A glycine lies exposed on a helix of the target, an OsmC family protein, where its lack of a side chain lets a binder approach the backbone closely. The binder here is a nanobody, with residues numbered sequentially rather than by an antibody scheme. All structures and binding outcomes are predicted, not measured.

Target sequence: MAIIRTGSAQWSGGIKDGKGAISTESGALSAYPYGFASRFENQKGSNPEELLGAAHAACFTMALSLILGGAGLTATDLQTSAKVSLEKKEAGYEITAVDLTLTGIVPGATPEQFAELADTAKANCPLSKVIRAAISLDATLKS

Starting nanobody: EVQLVESGGGLVQAGGSLRLSCVASGIIDNSSVLAWYRQPPGNERDWVATIVRDKTFYADSVKGRFTVSRDNAKNTLYLQMNSLEPEDTATYYCWDVLRMIWGQGTLVTVSS

In silico complex, binder last:
């Protein structure tokens, strides 16, 4: 019994001068614009890489909350970002890395406990399991 | 669906020891995050101990007295409870964190 979530895209025109739109089932994005310039030329709009980054950061953060609870800890704040690297390789473009940065406020945790549990979340969250690119984690426990 | 079954509970005098077991119907390995919780009579379920790979974590109230361990070949999680106190009286549950499943519980009663 699988949980299914849907995202979609629409496109008109050629790759360089065409116009794209991204939508999600929940309406978080509703025909939100993206295109060649927003993906490859640092212009306004969305792109697949930032959406992967947001998804991975969200998935990781939820997994960490679960794992913290399993060790008797509850975070008052977890903030995660994910930097997704898109590189041109000999055979074309490839996502080569996702670099996660985490800061957390977790009463009762030591830095060593936090690091171990965060690394467990990195290894076990569902998106980490589907991503072939290298994944790194820089975790900081704030006081 | 994986199931967890606890055993080893019973009546014991203060100062005594018990070893609880939790047998999983699925694979337990070093990637598993496994925990013991307990629910004292009339109270909420409290965290006791967790094992993640080679690291163990304990609630302050049980440190030095309880030891969590596992035997991956037997798909079994253990809780060794020493120097038991009446305050340790509870139903003890195992919890597979990543699978988000509970066992049925085993009752431990510590008498004065």
């Amino acid at each position: 019994m699988a949980i299914i979530r849907t995202g979609s895209a629409q496109w008109s025109g050629g790759i360089k001068d065409g116009k794209g739109a991204i939508s999600t089932e929940s309406g978080a994005l509703s025909a939100y614009p993206y295109g060649f310039a927003s993906r490859f030329e640092n212009q306004k709009g969305s792109n697949p890489e930032e959406l992967l980054g947001a998804a991975h950061a969200a998935c990781f953060t939820m997994a960490l909350s679960l794992i913290l609870g399993g060790a008797g800890l509850t975070a008052t704040d977890l903030q995660t970002s994910a930097k997704v690297s898109l590189e041109k390789k000999e055979a074309g473009y490839e996502i080569t890395a996702v670099d996660l940065t985490l800061t957390g406020i977790v009463p009762g945790a030591t830095p060593e406990q936090f690091a171990e549990l965060a690394d467990t979340a990195k290894a076990n969250c569902p998106l980490s399991k589907v991503i072939r690119a290298a994944i790194s984690l820089d975790a900081t426990l704030k006081s | 669906e994986v199931q967890l079954v606890e055993s080893g509970g019973g009546l014991v005098q203060a100062g005594g020891s018990l070893r609880l077991s939790c047998v999983a119907s699925g694979i337990i390995d070093n990637s598993s995050v496994l925990a013991w919780y307990r629910q004292p009579p009339g109270n909420e379920r409290d965290w006791v101990a967790t094992i993640v790979r080679d690291k163990t974590f304990y609630a302050d109230s049980v440190k030095g007295r309880f030891t969590v361990s596992r035997d991956n070949a037997k798909n079994t999680l253990y809780l060794q409870m020493n120097s038991l106190e009446p305050e340790d009286t509870a139903t003890y549950y195992c919890w597979d964190v990543l699978r988000m499943i509970w066992g049925q519980g085993t009752l431990v009663t510590v008498s004065s």

Initially, the backbone of that glycine, Gly70, forms hydrogen bonds with the binder's Trp47 and Thr50. The binder's CDR3 loop covers nearby target residues Leu66 and Ile67, while CDR2 meets a second helix bearing Gln113, Glu116 and Asp119.

The first variant puts asparagine in place of Arg53, a CDR2 residue that forms salt bridges with the target's Glu116 and Asp119. With this edit, predicted affinity stays about where it was, and arginine is kept. Asn53 hydrogen-bonds to Glu116, which may offset the lost charge pairing.

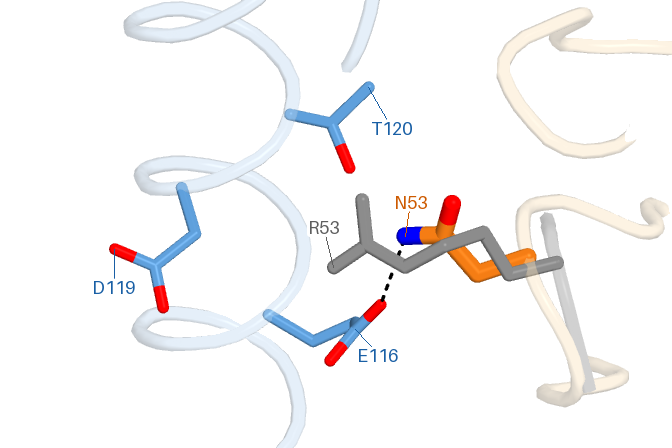
Asparagine (orange) in place of binder Arg53 (gray), with target Glu116, Asp119 and Thr120 (blue). The close-ups each come from a single predicted structure, whose polar contacts are dashed; some don't hold up in repeat predictions, and the text doesn't count them.

Valine in place of Lys55 alters a CDR2 residue resting against the target's Glu116. The edit is binding-neutral in the prediction and is set aside. Val55 touches the same glutamate, and the binder's Phe57 gains contact with target Ala71, suggesting that the lysine's charge is dispensable.

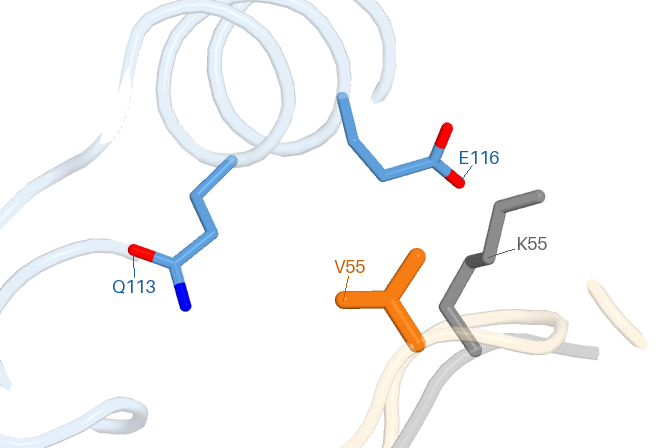
Valine in place of binder Lys55, with target Gln113 and Glu116.

Leucine in place of Lys55 changes the same neighbour of target Glu116. Judged against the best design so far, it confers improved predicted binding and is carried forward. Leu55 reaches target Gln113 as well as Glu116, and this extra reach over valine may explain the gain. Elsewhere, binder Val33 and Phe57 pick up target Ile67 and Ala71, respectively, while binder Tyr37 loses its hydrogen bond to the target's Gly69 backbone.

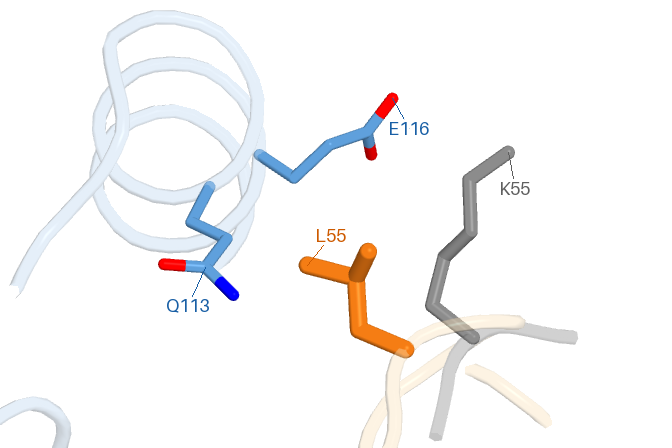
Leucine in place of binder Lys55, with target Gln113 and Glu116.

In CDR3, glutamate goes in place of Leu98, which lies against the target's Ile67 and Asn124. This is expected to leave the nanobody binding about as tightly, so leucine stays. Glu98 keeps both contacts and hydrogen-bonds to Asn124, as does the backbone of binder Ser31. Binder Arg53 loses its salt bridge to target Asp119, perhaps cancelling those gains.

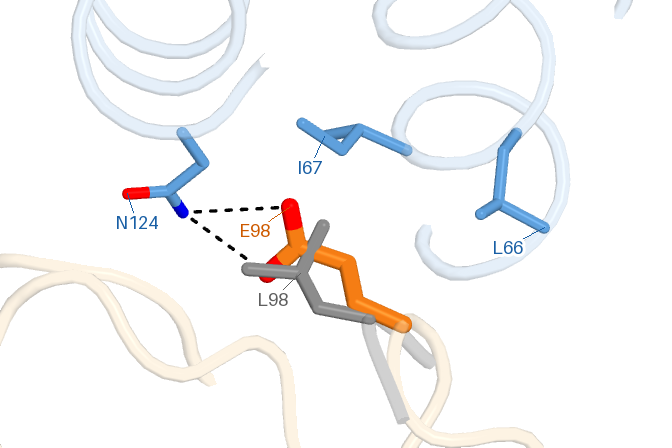
Glutamate in place of binder Leu98, with target Leu66, Ile67 and Asn124.

Threonine in place of Val97 adds a hydroxyl where CDR3 touches the target's Leu66 and Gly70. With this edit, computed affinity falls, and valine is retained. Thr97 contacts only Leu66, and the bridge from binder Arg53 to target Asp119 is lost. A polar group probably suits this nonpolar patch poorly.

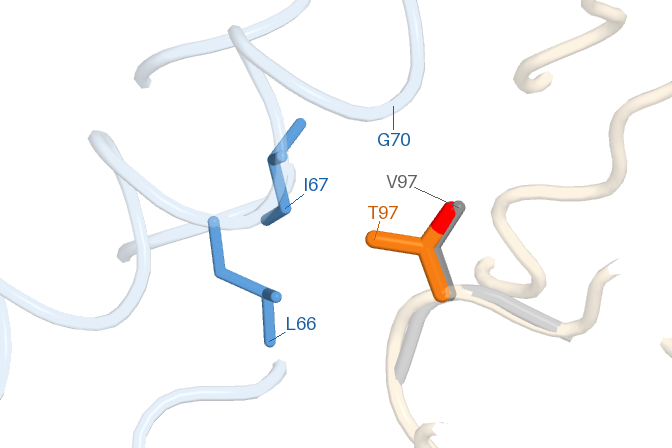
Threonine in place of binder Val97, with target Leu66, Ile67 and Gly70.

Methionine in place of Leu98 revisits the binder's contact with target Ile67 and Asn124. The edit is modelled as binding-neutral and is not adopted. Met98 additionally reaches target Leu66, and binder Ser31 again bonds to Asn124, but ordering a flexible side chain may cost as much as these contacts return.

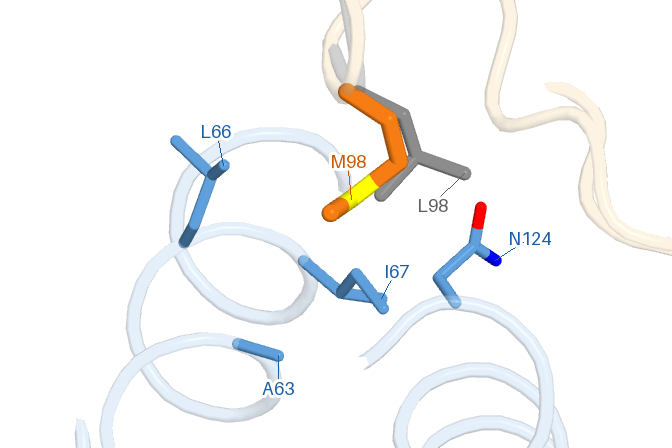
Methionine in place of binder Leu98, with target Leu66, Ile67 and Asn124.

Isoleucine in place of Leu98 moves the branch point of the side chain facing target Ile67 and Asn124. Compared with the best design so far, it confers stronger predicted binding and is kept. Ile98 has the same partners, and the hydrogen bond gained by binder Ser31 also appears in both neutral variants, so contacts alone do not explain the improvement.

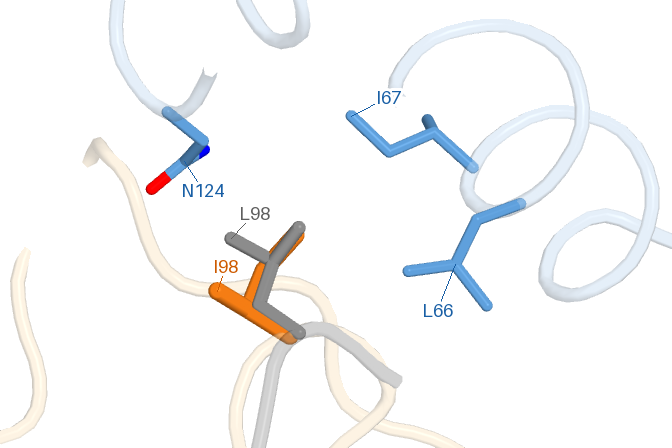
Isoleucine in place of binder Leu98, with target Leu66, Ile67 and Asn124.

Phenylalanine in place of Leu55 brings a ring to the binder's contact with target Gln113 and Glu116. It is predicted to leave the nanobody binding far less tightly and is discarded. Phe55 retains both partners and adds target Glu112, so the difficulty may be a rigid, bulky ring on an acidic surface.

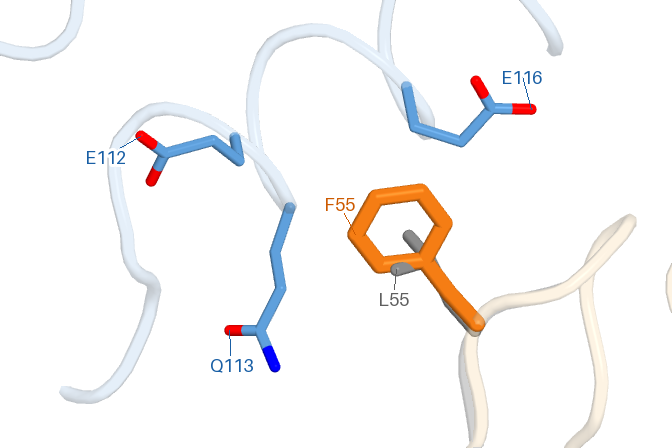
Phenylalanine in place of binder Leu55, with target Glu112, Gln113 and Glu116.

Tyrosine in place of Phe57 modifies a CDR2 ring seated among the target's Ala71, Gln113 and Leu117. With this edit, modelled affinity falls sharply, and phenylalanine stays. Tyr57 keeps those neighbours, while binder Leu55 loses Gln113 and binder Arg53 settles against target Glu116. The hydroxyl may be hard to accommodate without disturbing the loop.

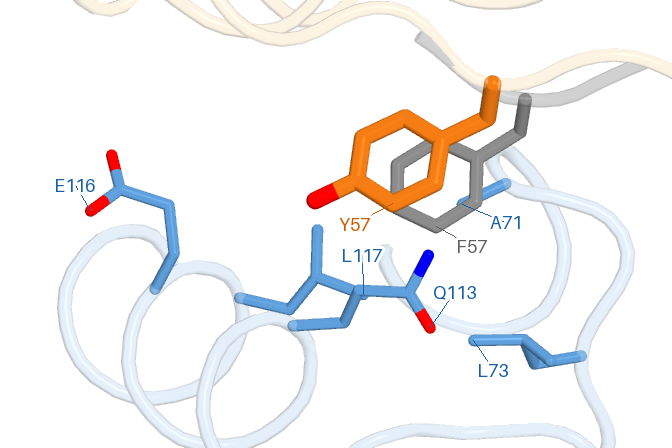
Tyrosine in place of binder Phe57, with target Ala71, Gln113 and Leu117.

In CDR1, phenylalanine in place of Val33 enlarges a residue that touches the target's Ile67. The edit is a large loss for predicted binding and is dropped. Phe33 spreads across target Ile67, Gly70, Leu117 and Thr120, but binder Val52 loses the latter two and binder Ser31 loses its hydrogen bond. The ring appears to crowd out its neighbours.

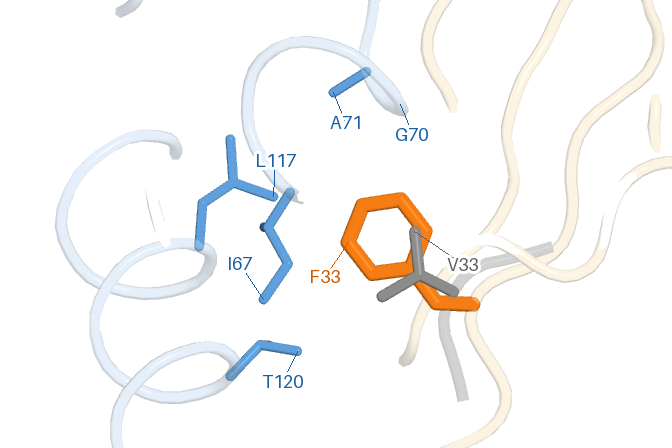
Phenylalanine in place of binder Val33, with target Ile67, Gly70, Leu117 and Thr120.

Tryptophan in place of Phe57 widens the ring that meets target Ala71, Gln113 and Leu117. Judged against the best design so far, it confers greatly diminished computed binding and is rejected. Trp57 adds contact with target Leu73 and a hydrogen bond to the Ala71 backbone. Although other contacts also form, binder Ser31, Thr50 and Val52 each give up an interaction, suggesting that the larger ring shifts the fit.

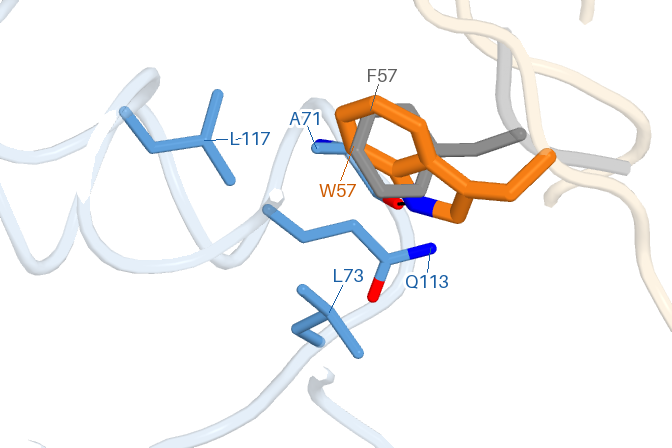
Tryptophan in place of binder Phe57, with target Ala71, Leu73, Gln113 and Leu117.

Alanine in place of Ile98 shortens the side chain lying on target Ile67 and Asn124. The nanobody is expected to bind less tightly, so isoleucine remains. Ala98 only grazes Asn124, and the loss likely reflects leaving Ile67 less covered.

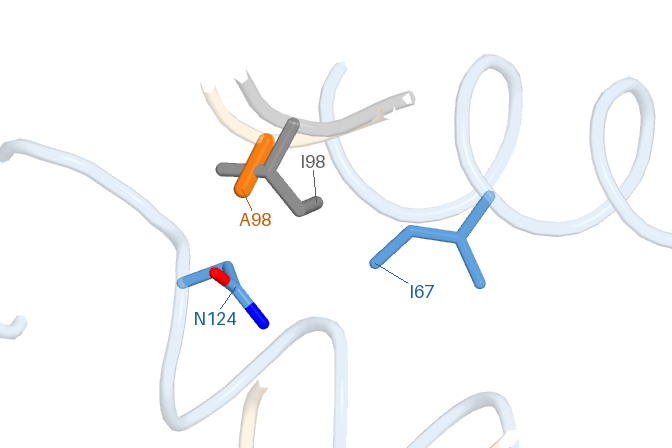
Alanine in place of binder Ile98, with target Ile67 and Asn124.

Another variant has tyrosine in place of Leu55, which spans target Gln113 and Glu116. With this edit, predicted affinity drops steeply, and leucine is kept. Tyr55 touches target Glu112 and Glu116 but leaves Gln113. A hydroxyl apparently does not make a ring acceptable here.

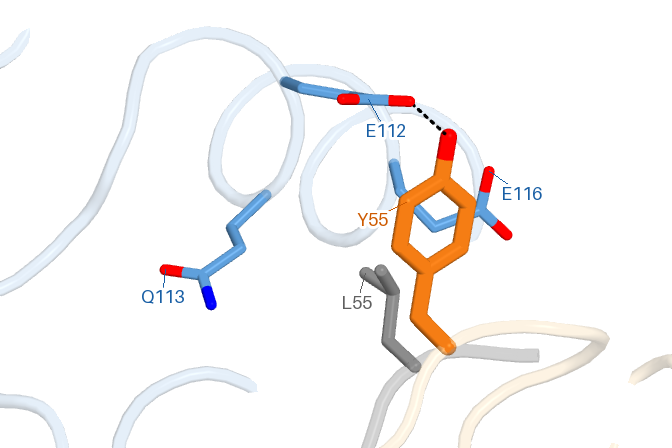
Tyrosine in place of binder Leu55, with target Glu112, Gln113 and Glu116.

Leucine in place of Arg53 changes the binder residue paired with target Glu116 and Asp119. The edit is a major loss for computed binding and is not retained. Leu53 merely rests against Glu116, and binder Val52 loses target Leu117. Since asparagine is tolerated in the starting design, these acids seem to need a polar partner, though not necessarily a charged one.

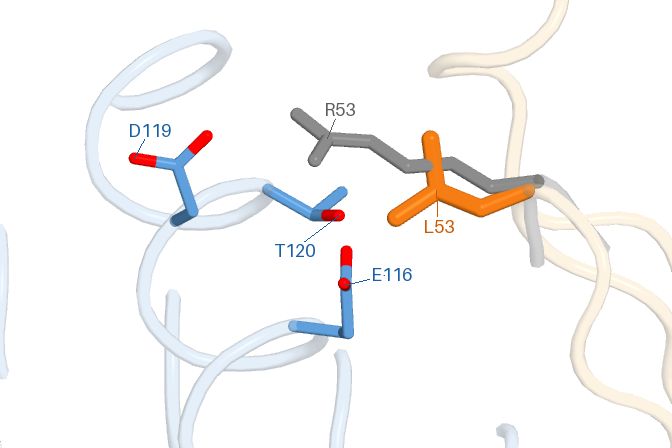
Leucine in place of binder Arg53, with target Glu116, Asp119 and Thr120.

Histidine in place of Leu55 sets a smaller, polar ring at the contact with target Gln113 and Glu116. Relative to the best design so far, it confers weaker predicted binding, and leucine stays. His55 trades Gln113 for target Glu112, as tyrosine does, and its lesser bulk may account for the milder penalty.

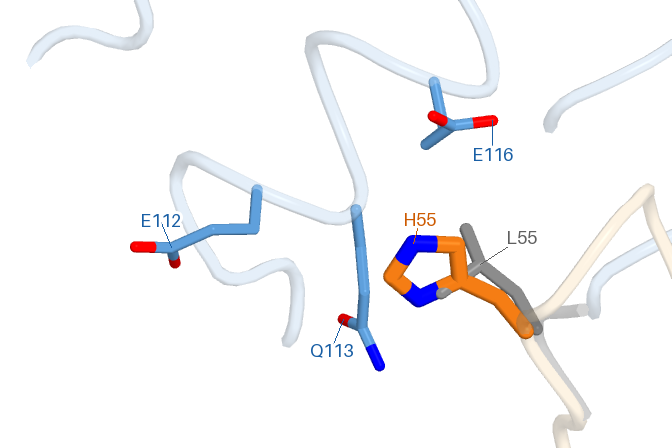
Histidine in place of binder Leu55, with target Glu112, Gln113 and Glu116.

Leucine in place of Val97 lengthens the CDR3 residue touching target Leu66 and Gly70. It is predicted to leave the nanobody binding more tightly and is adopted. Leu97 lies against target Leu66 and Ile67, while binder Met100 loses Leu66. The longer side chain plausibly covers this hydrophobic pair better.

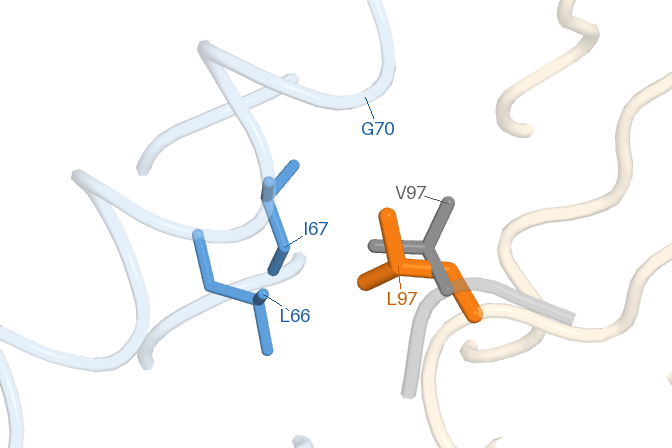
Leucine in place of binder Val97, with target Leu66, Ile67 and Gly70.

The best design overall carries leucine in place of Lys55, leucine in place of Val97 and isoleucine in place of Leu98. Its predicted binding is far better than that of the starting nanobody, and its interface is modelled with confidence.

Final nanobody: EVQLVESGGGLVQAGGSLRLSCVASGIIDNSSVLAWYRQPPGNERDWVATIVRDLTFYADSVKGRFTVSRDNAKNTLYLQMNSLEPEDTATYYCWDLIRMIWGQGTLVTVSS

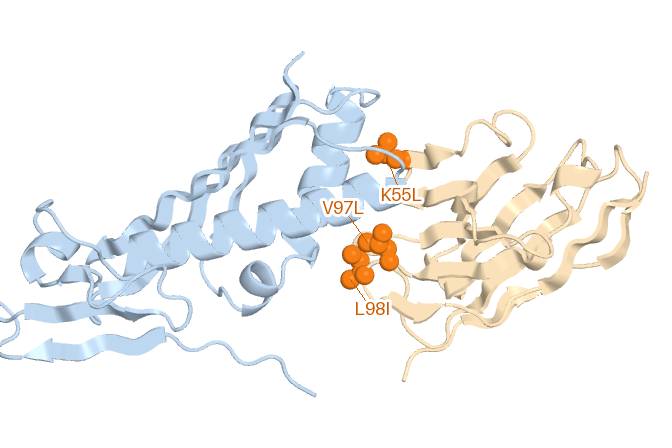
The final complex, with the target pale blue, the binder pale orange and the changed side chains as orange spheres.

Against this target, the predictions favor sizeable aliphatic side chains at three binder positions: leucine at 97 over target Leu66 and Ile67, isoleucine at 98 against Ile67 and Asn124, and leucine at 55 across Gln113 and Glu116. They also favor arginine or another hydrogen-bond donor at binder position 53, facing target Glu116 and Asp119, and phenylalanine at 57 between the helices. The binder's Ser31, Val33, Trp47 and Val52 complete the interface, with its Thr50 bonded to the target's Gly70 backbone.

The predictions disfavor rings at binder positions 33 and 55, larger rings at 57, a nonpolar residue at 53, a polar one at 97 and a very short one at 98. Several bulky variants touch more of the target yet fare much worse, so side chains that fit without displacing their neighbours appear to be the better choice.